The target was a DUF1573 domain-containing protein from Bacteroidales.

Target sequence: MKKQIILLVTLLLTLSLNAGSGKAKITFDSPRYDFGYIQESKGNVTHAFEFTNSGNAPLIIIDTRSTCGCTASHFTKEPIAPKGKGKIVVNFNPEGRPGTFRKEVKVYTNASKAAVKLIIEGVVVPKKQ

Starting antibody Fv, with heavy (H:) and light (L:) chains each numbered sequentially: VH: QVQLQESGPGLVKPSETLSLTCTVSGFSPSDDGVHWVRQAPGKGLEWLGVIIFSEYTEYNTPFTSRLTISVDTSKNQFSLKLSSVTAADTAVYYCARFRVQEKDHWGQGTLVTVSS VL: EIVLTQSPDFQSVTPKEKVTITCRASQSVSELLHWYQQKPDQSPKLLIKHADELESGIPSRFSGSGSGTDFTLTINSLEAEDAATYYCQQVLDIPFTFGQGTKLEIK

Predicted structure:
């Protein structure tokens, strides 16, 4: 009984120490997405940028910033364990923006000082009159 | 793998209508767009027009009265018709798929000569 | 309509030399400018996307720069196979217009 409890507690402590040491790392499946042609009149378009914590410490998404008010994003709020997955969901409003777009979303994390850049692209086809 | 291929008669008489077909594969005409570009012998590239989503068309300004671009989605075929042709319409005609991210795809081009 | 003006129209060049071709837009196109290479009897071939992004499979001697209205294509060490006509294209707004072309020949 007591030997088994001591072994279990020792195993839990070693797992905690290993999980609490090291460095988070964010890896995206694809940091760029092309919406192709989209219609100005059909409302917002959305893409989820999926990522993995490829490090050995918890990953935290701190904030996201875009270059345009036409782009909104939201993200996994909870810490992401090593080998865990999360996503940055990007929403683009084509209203009033006919023609080609290429917009950046900067992702700030505890994995590095530098933001990770995500890019959405496409061509907005004007409203028909 | 996206492919485009132009076809049509190589010779058209003045004042008649030039008709070309672009057969495509590797993408859906109803979700994408095909552009037409021509190049007169020894001259530069000239954008003619586009059809997007099988319904939105835009033509280069000098051609708005003579040019019609259409699509038959069941055949994966785009068509270009240019009416009232003259010797100035002699050119290699291309159909092309332009995307922001992906590699552009061009047909091989087809020469159309306007001559009696 | 956005007009693109290339310079020079023609250039005769020696292999191994650096070649610079410019493209000026009549209004800002941001970075939305492409460069094409066209050899005789061939379809145009995309070299550079978005002013400075080299297409996959294009030799690293090709590079692009610029933003707004002024753009440059550079060939750092010209090879004989680079003899061709080069076009810039703006992809900001439909119609996606082309420059008039720059022809390079080998001396």
């Amino acid at each position: 009984m007591k030997k088994q409890i001591i072994l279990l507690v020792t195993l839990l402590l070693t797992l905690s120490l290993n999980a609490g040491s090291g460095k988070a790392k964010i890896t995206f499946d694809s940091p760029r997405y092309d919406f192709g042609y989209i219609q100005e009149s059909k409302g917002n378009v959305t893409h989820a940028f999926e990522f993995t914590n490829s490090g050995n410490a918890p990953l935290i998404i701190i904030d996201t910033r875009s270059t345009c008010g036409c782009t909104a994003s939201h993200f996994t709020k909870e810490p992401i364990a090593p080998k865990g997955k999360g996503k940055i969901v990007v929403n683009f409003n084509p209203e009033g923006r006919p023609g080609t777009f290429r917009k950046e979303v900067k992702v700030y994390t505890n994995a590095s000082k530098a933001a990770v850049k995500l890019i959405i692209e496409g061509v907005v086809v004007p409203k028909k009159q | 793998q996206v492919q485009l291929q132009e076809s049509g008669p190589g010779l058209v008489k003045p004042s008649e209508t030039l008709s070309l077909t672009c057969t495509v594969s590797g993408f859906s005409p109803s979700d994408d767009g095909v552009h037409w570009v021509r190049q007169a012998p020894g001259k530069g590239l000239e954008w003619l027009g586009v059809i997007i989503f099988s319904e939105y068309t835009e033509y280069n300004t000098p051609f708005t009265s003579r040019l019609t671009i259409s699509v038959d989605t069941s055949k994966n075929q785009f068509s270009l018709k240019l009416s009232s042709v003259t010797a100035a319409d002699t050119a290699v005609y291309y159909c092309a798929r332009f995307r922001v991210q992906e590699k552009d795809h061009w047909g091989q081009g087809t020469l159309v000569t306007v001559s009696s | 309509e956005i007009v693109l003006t290339q310079s020079p129209d023609f250039q005769s060049v020696t292999p191994k030399e650096k070649v610079t071709i410019t493209c000026r837009a009549s209004q800002s196109v941001s970075e939305l400018l492409h460069w094409y290479q066209q050899k005789p009897d061939q379809s145009p071939k995309l070299l550079i996307k978005h002013a400075d992004e080299l297409e996959s499979g294009i030799p690293s001697r090709f590079s692009g720069s610029g933003s707004g209205t002024d753009f440059t294509l550079t060939i750092n060490s010209l090879e004989a196979e680079d003899a061709a006509t080069y076009y810039c294209q703006q992809v900001l707004d439909i119609p996606f217009t082309f420059g008039q072309g720059t022809k390079l020949e080998i001396k």

All structures and binding outcomes here were predicted, and none was checked by experiment.

The first round made H:H35I in CDR-H1, where the histidine had hydrogen-bonded to target Tyr37. The prediction was that binding went down. The variant could not be placed reliably on the target, so its contacts were unknown, but a branched aliphatic side chain may have been a poor substitute for a flat, polar ring beside the tyrosine.

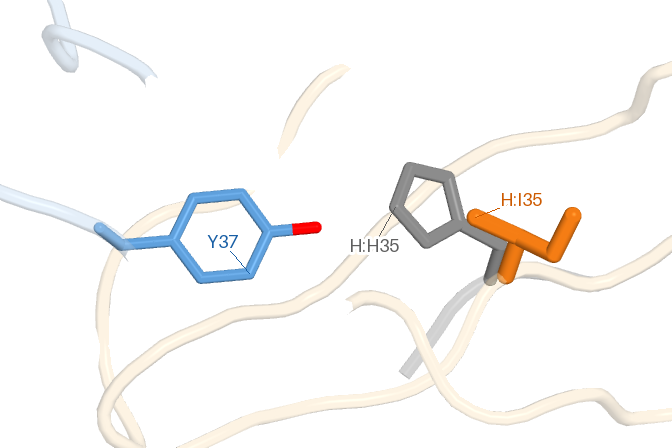
H:H35I overlaid on the earlier design's pose near target Tyr37, with the old side chain gray, the new one orange and the target blue. These views use one predicted model apiece and draw its polar contacts as dashes; the discussion ignores those that don't recur across predictions.

Round two tried L:E53W in CDR-L2, whose glutamate had formed salt bridges with target Arg32 and Arg102. The modelled effect was a probable impairment. Again no dependable pose emerged. The likely cost was replacing a charge that complemented the arginines with a bulky, neutral ring.

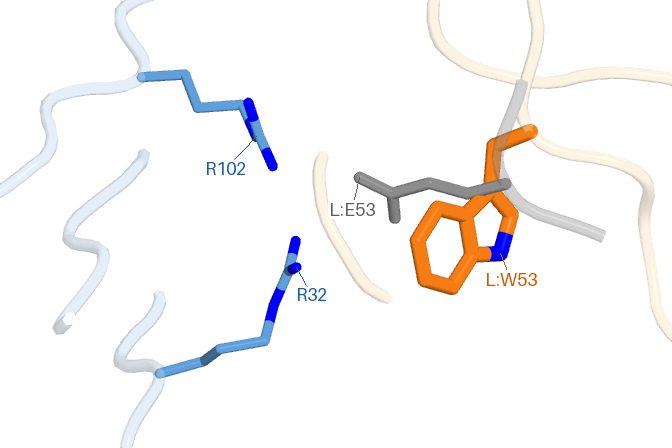
L:E53W with target Arg32 and Arg102.

Round three made H:G33V at a CDR-H1 glycine that had only grazed target Tyr37. The substitution was predicted to be strongly unfavorable for binding. With no trustworthy pose, the cause remained uncertain: valine may have crowded the tyrosine, or the loop may have needed a backbone conformation that glycine adopts more easily.

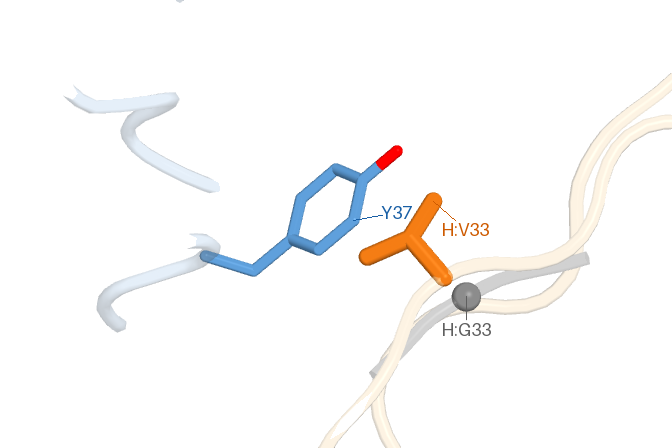
H:G33V overlaid on the earlier design's pose, with target Tyr37.

Round four combined H:H35I/H:Q101R/L:L92K. H:His35 had bonded to target Tyr37, and L:Leu92 in CDR-L3 had paired backbone to backbone with target Thr100. H:Gln101 in CDR-H3 had lain against target Arg32 and Asp34, with a hydrogen bond to the former and a backbone hydrogen bond to the latter. Predicted association was on par with the baseline, which remained the starting design.

H:Ile35 made no lasting contact, and L:Lys92 kept the backbone pairing. H:Arg101 retained the Asp34 contacts and formed a salt bridge with target Glu121, but sat near the like charges of target Arg32 and Arg102. H:Arg99 lost its salt bridge to target Asp34 and settled against Gly36. Since H:H35I alone had hurt, its companions may have compensated, though neither was tested singly.

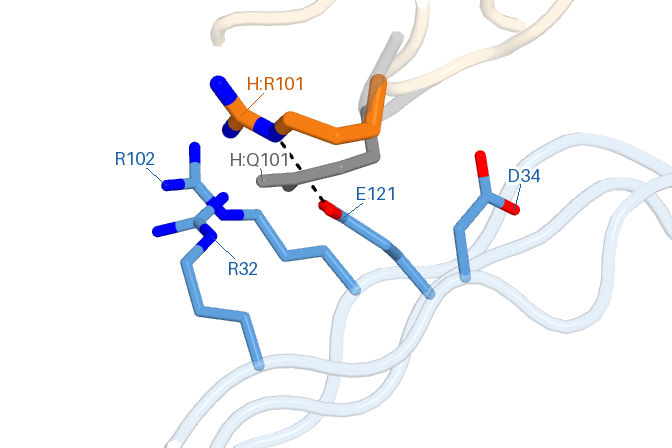
H:Q101R with target Arg32, Asp34, Arg102 and Glu121.

Round five made H:Q101S alone, shortening the glutamine that had touched target Arg32 and Asp34. Predicted binding went up, and the variant became the baseline. Serine kept the packing and backbone hydrogen bond with Asp34, let go of Arg32 and hydrogen-bonded to target Glu121. Its small hydroxyl probably suited this patch of mixed charge because it could engage the glutamate without bringing a positive charge near the arginines.

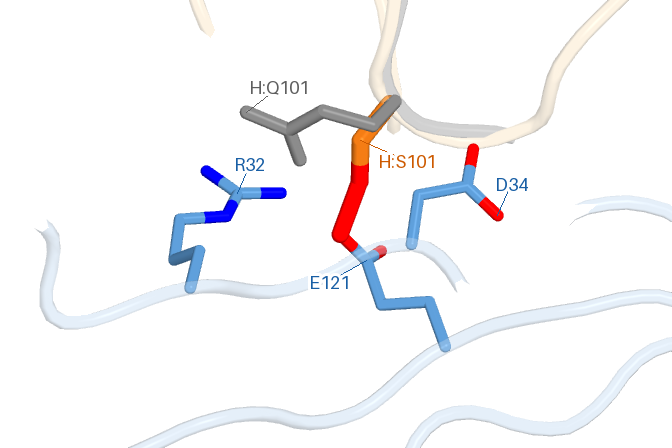
H:Q101S with target Arg32, Asp34 and Glu121.

Round six added H:F53L/L:V91I/L:D93Q. H:Phe53 in CDR-H2 had rested on target Tyr37, Ile38, Gln39 and Val125. In CDR-L3, L:Val91 had made a backbone hydrogen bond to target Thr100, and L:Asp93 had brushed target Gly99. The set was modelled as a probable improvement, and all three substitutions were carried forward.

H:Leu53 covered only Tyr37 and Gln39, while nearby H:Glu55 gained a hydrogen bond to Gln39. L:Ile91 preserved the backbone bond, and L:Gln93 had no persistent partner. The smaller leucine may have let CDR-H2 settle differently, but the gain could not be assigned to any one substitution.

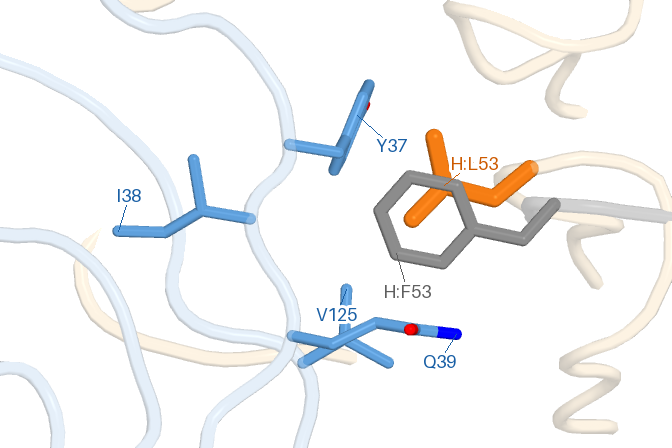
H:F53L with target Tyr37, Ile38, Gln39 and Val125.

Round seven tried H:V100L/L:L92K/L:F96R. H:Val100 in CDR-H3 had nestled against target Thr100, Glu121 and Gly122, with a backbone hydrogen bond to Asp34. L:Leu92 had held target Thr100 through backbone bonding, and L:Phe96 had scarcely reached that threonine. The combination was computed to be neutral for binding and was not kept.

H:Leu100 reproduced the valine's contacts, L:Lys92 retained the backbone pairing, and L:Arg96 hydrogen-bonded to Thr100. Elsewhere H:Ser101 gained a backbone bond to target Glu121, but H:Phe98 lost one to target Tyr37, and L:Lys49 came near the like charge of target Arg32. These gains and losses plausibly cancelled.

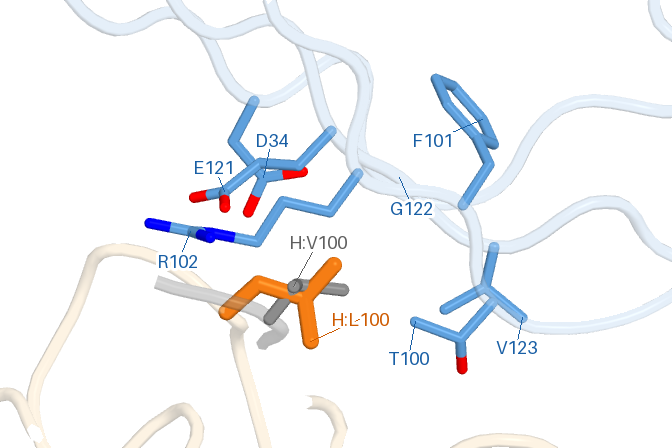
H:V100L with target residues including Asp34, Thr100, Glu121 and Gly122.

Round eight made L:F96V, shrinking the CDR-L3 ring that had lightly touched target Thr100. Predicted association was disfavored relative to the baseline. Valine made no consistent target contact, and H:Ile52 lost its packing against target Val125. This light-chain position commonly lies where the variable domains meet, so the phenylalanine may have mattered mainly by supporting neighboring loops, a job for which valine was too short.

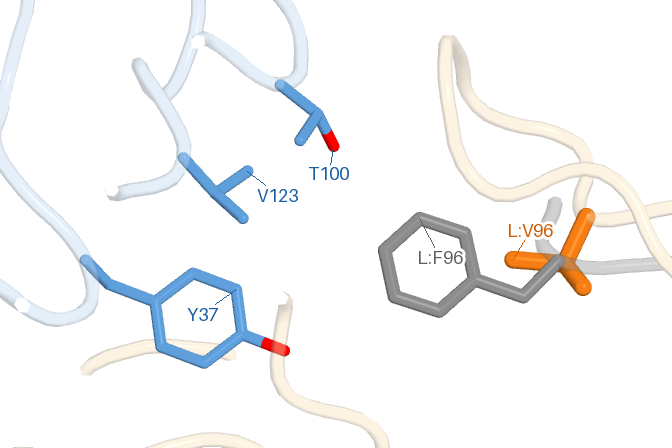
L:F96V with target Tyr37, Thr100 and Val123.

Round nine tested H:Y56Q in CDR-H2, where the tyrosine had lain across target Val125, Pro126 and Lys128. The computed call was that binding stayed flat, and the tyrosine was retained. Glutamine still touched Val125 and Lys128 and hydrogen-bonded to the backbone of Pro126, while H:Ser101 picked up a hydrogen bond to target Arg32. Polar contacts apparently made up for the missing ring.

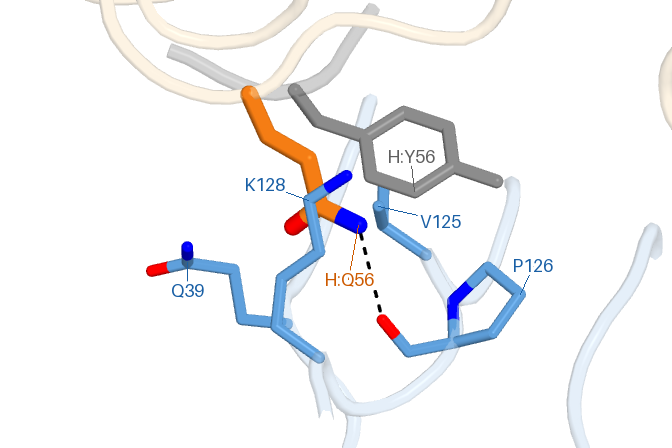
H:Y56Q with target Gln39, Val125, Pro126 and Lys128.

Round ten made L:H50A in CDR-L2, removing an imidazole that had leaned on target Arg102. The prediction was a probable wash, leaving the baseline unchanged. Alanine hardly reached Arg102. H:Ser101 gained packing against target Arg32, while H:Phe98 lost its backbone bond to target Tyr37 and H:Val100 drew away from target Gly122. The histidine's contact seemed to contribute little on balance.

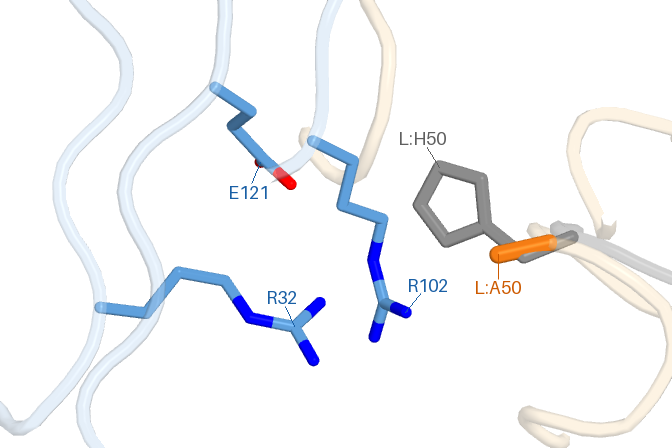
L:H50A with target Arg32, Arg102 and Glu121.

Round eleven tried L:P95Q at a CDR-L3 proline that had no stable contact with the target. The substitution was predicted to be favorable for binding and joined the baseline. Glutamine did not engage the target either, but its neighbor L:Ile94 now packed against target Val123 and Pro126. Meanwhile H:His35 and H:Phe98 lost their hydrogen bonds to target Tyr37, and H:Ile52 left target Val125.

Removing the proline probably freed the loop to present the isoleucine to a hydrophobic patch. The result also suggested that the cost of H:H35I in round one had involved more than a lost hydrogen bond.

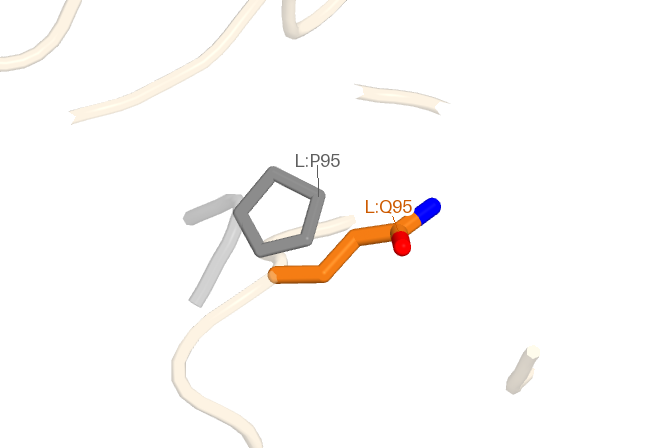
L:P95Q, with no target residue near enough to be drawn.

Round twelve made L:I94Y, replacing the isoleucine that now sat on target Val123 and Pro126. Modelled association was strongly disfavored relative to the baseline. Yet tyrosine kept both contacts, reached target Gly99 and hydrogen-bonded to the backbone of target Val124. H:His35 also regained its bond to target Tyr37, L:Glu53 bridged to target Arg32, and L:Leu92 added a backbone bond to target Thr100. The contacts did not explain so large a loss, although accommodating the larger ring may have strained the loop.

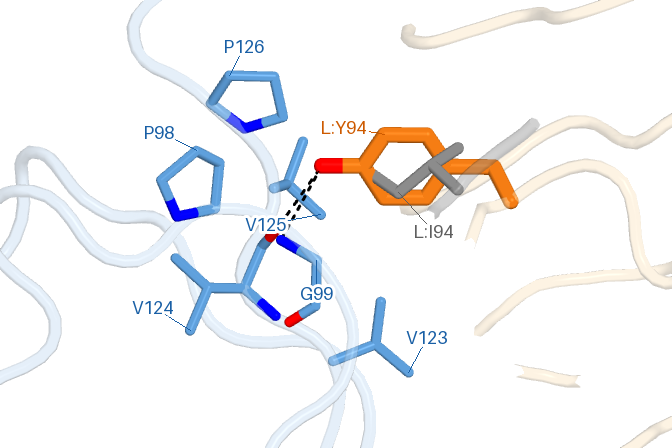
L:I94Y with target residues including Gly99, Val123, Val124 and Pro126.

Round thirteen tested H:S101H at the serine that had hydrogen-bonded to target Glu121. Predicted binding went down. Histidine instead packed against target Arg32 and hydrogen-bonded to it, much as the original glutamine had. L:Glu53 gained a salt bridge to Arg32, and H:Glu102 no longer sat near the like charge of target Asp34, but giving up Glu121 apparently outweighed both changes.

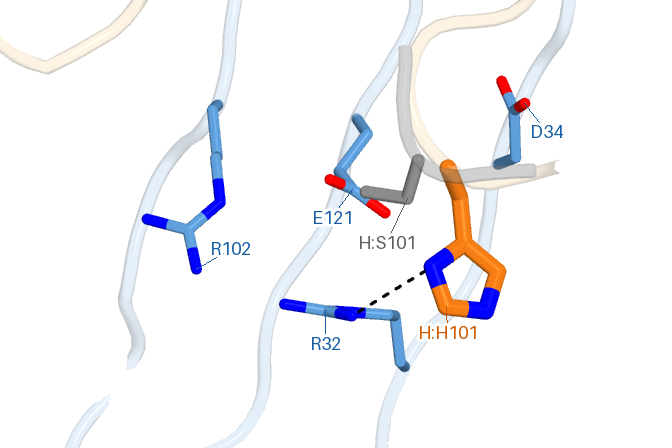
H:S101H with target Arg32, Asp34, Arg102 and Glu121.

Round fourteen made H:V100Y, where valine had fitted against target Thr100, Glu121 and Gly122. The computed result was a probable impairment. Tyrosine kept Thr100 and Glu121, lost Gly122, and reached target Arg102 with packing and a hydrogen bond. H:Ser101 exchanged its Glu121 bond for packing and a backbone bond with target Asp34, while L:Glu53 and H:Glu102 changed as in the previous round. Since leucine had been tolerated in combination, the larger ring may have exceeded the available room and shifted CDR-H3.

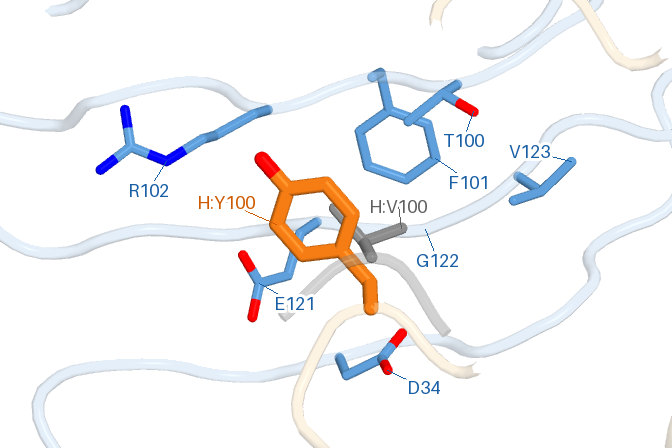
H:V100Y with target residues including Asp34, Thr100, Arg102, Glu121 and Gly122.

The best design was therefore the baseline from round eleven, carrying H:F53L/H:Q101S/L:V91I/L:D93Q/L:P95Q. It was predicted to bind far better than the start, with a confidently modelled interface.

Final sequence: VH: QVQLQESGPGLVKPSETLSLTCTVSGFSPSDDGVHWVRQAPGKGLEWLGVIILSEYTEYNTPFTSRLTISVDTSKNQFSLKLSSVTAADTAVYYCARFRVSEKDHWGQGTLVTVSS VL: EIVLTQSPDFQSVTPKEKVTITCRASQSVSELLHWYQQKPDQSPKLLIKHADELESGIPSRFSGSGSGTDFTLTINSLEAEDAATYYCQQILQIQFTFGQGTKLEIK

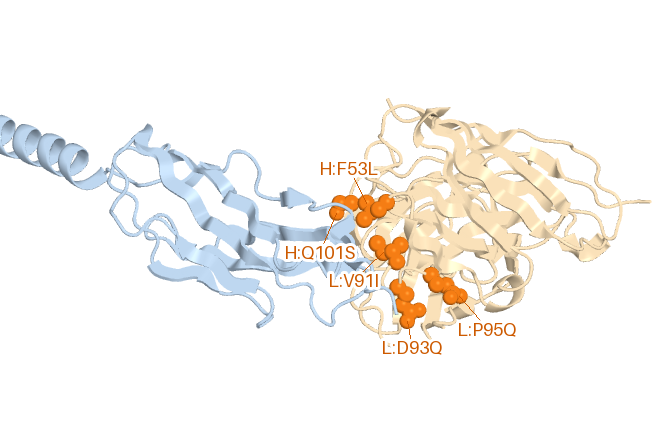
The whole final complex, with the target pale blue, the binder pale orange and the side chains that differ from the start as orange spheres.

Taken together, the predictions favored compact residues in CDR-H3: an aliphatic H:Val100 against target Thr100, Glu121 and Gly122, and a small hydrogen-bonding H:Ser101 directed at Glu121. Complementary charges flanked them, with H:Arg99 meeting target Asp34, and L:Glu31 and L:Glu53 meeting target Arg102. L:Ile91 and L:Leu92 held target Thr100 through backbone bonds that survived changes of side chain, and L:Leu32 packed alongside.

The favored hydrophobic contacts placed H:Ile52 and H:Leu53 on target Tyr37, with H:Glu55 bonding to nearby Gln39, and put L:Ile94 on target Val123 and Pro126, helped by glutamine in place of L:Pro95. H:Tyr56 and L:His50 were more forgiving, accepting glutamine and alanine respectively. The predictions argued against valine at H:Gly33 and tyrosine at L:Ile94 above all. They also disfavored rings at H:Val100 or H:Ser101, tryptophan at L:Glu53, valine at L:Phe96, and isoleucine at H:His35 as a lone substitution.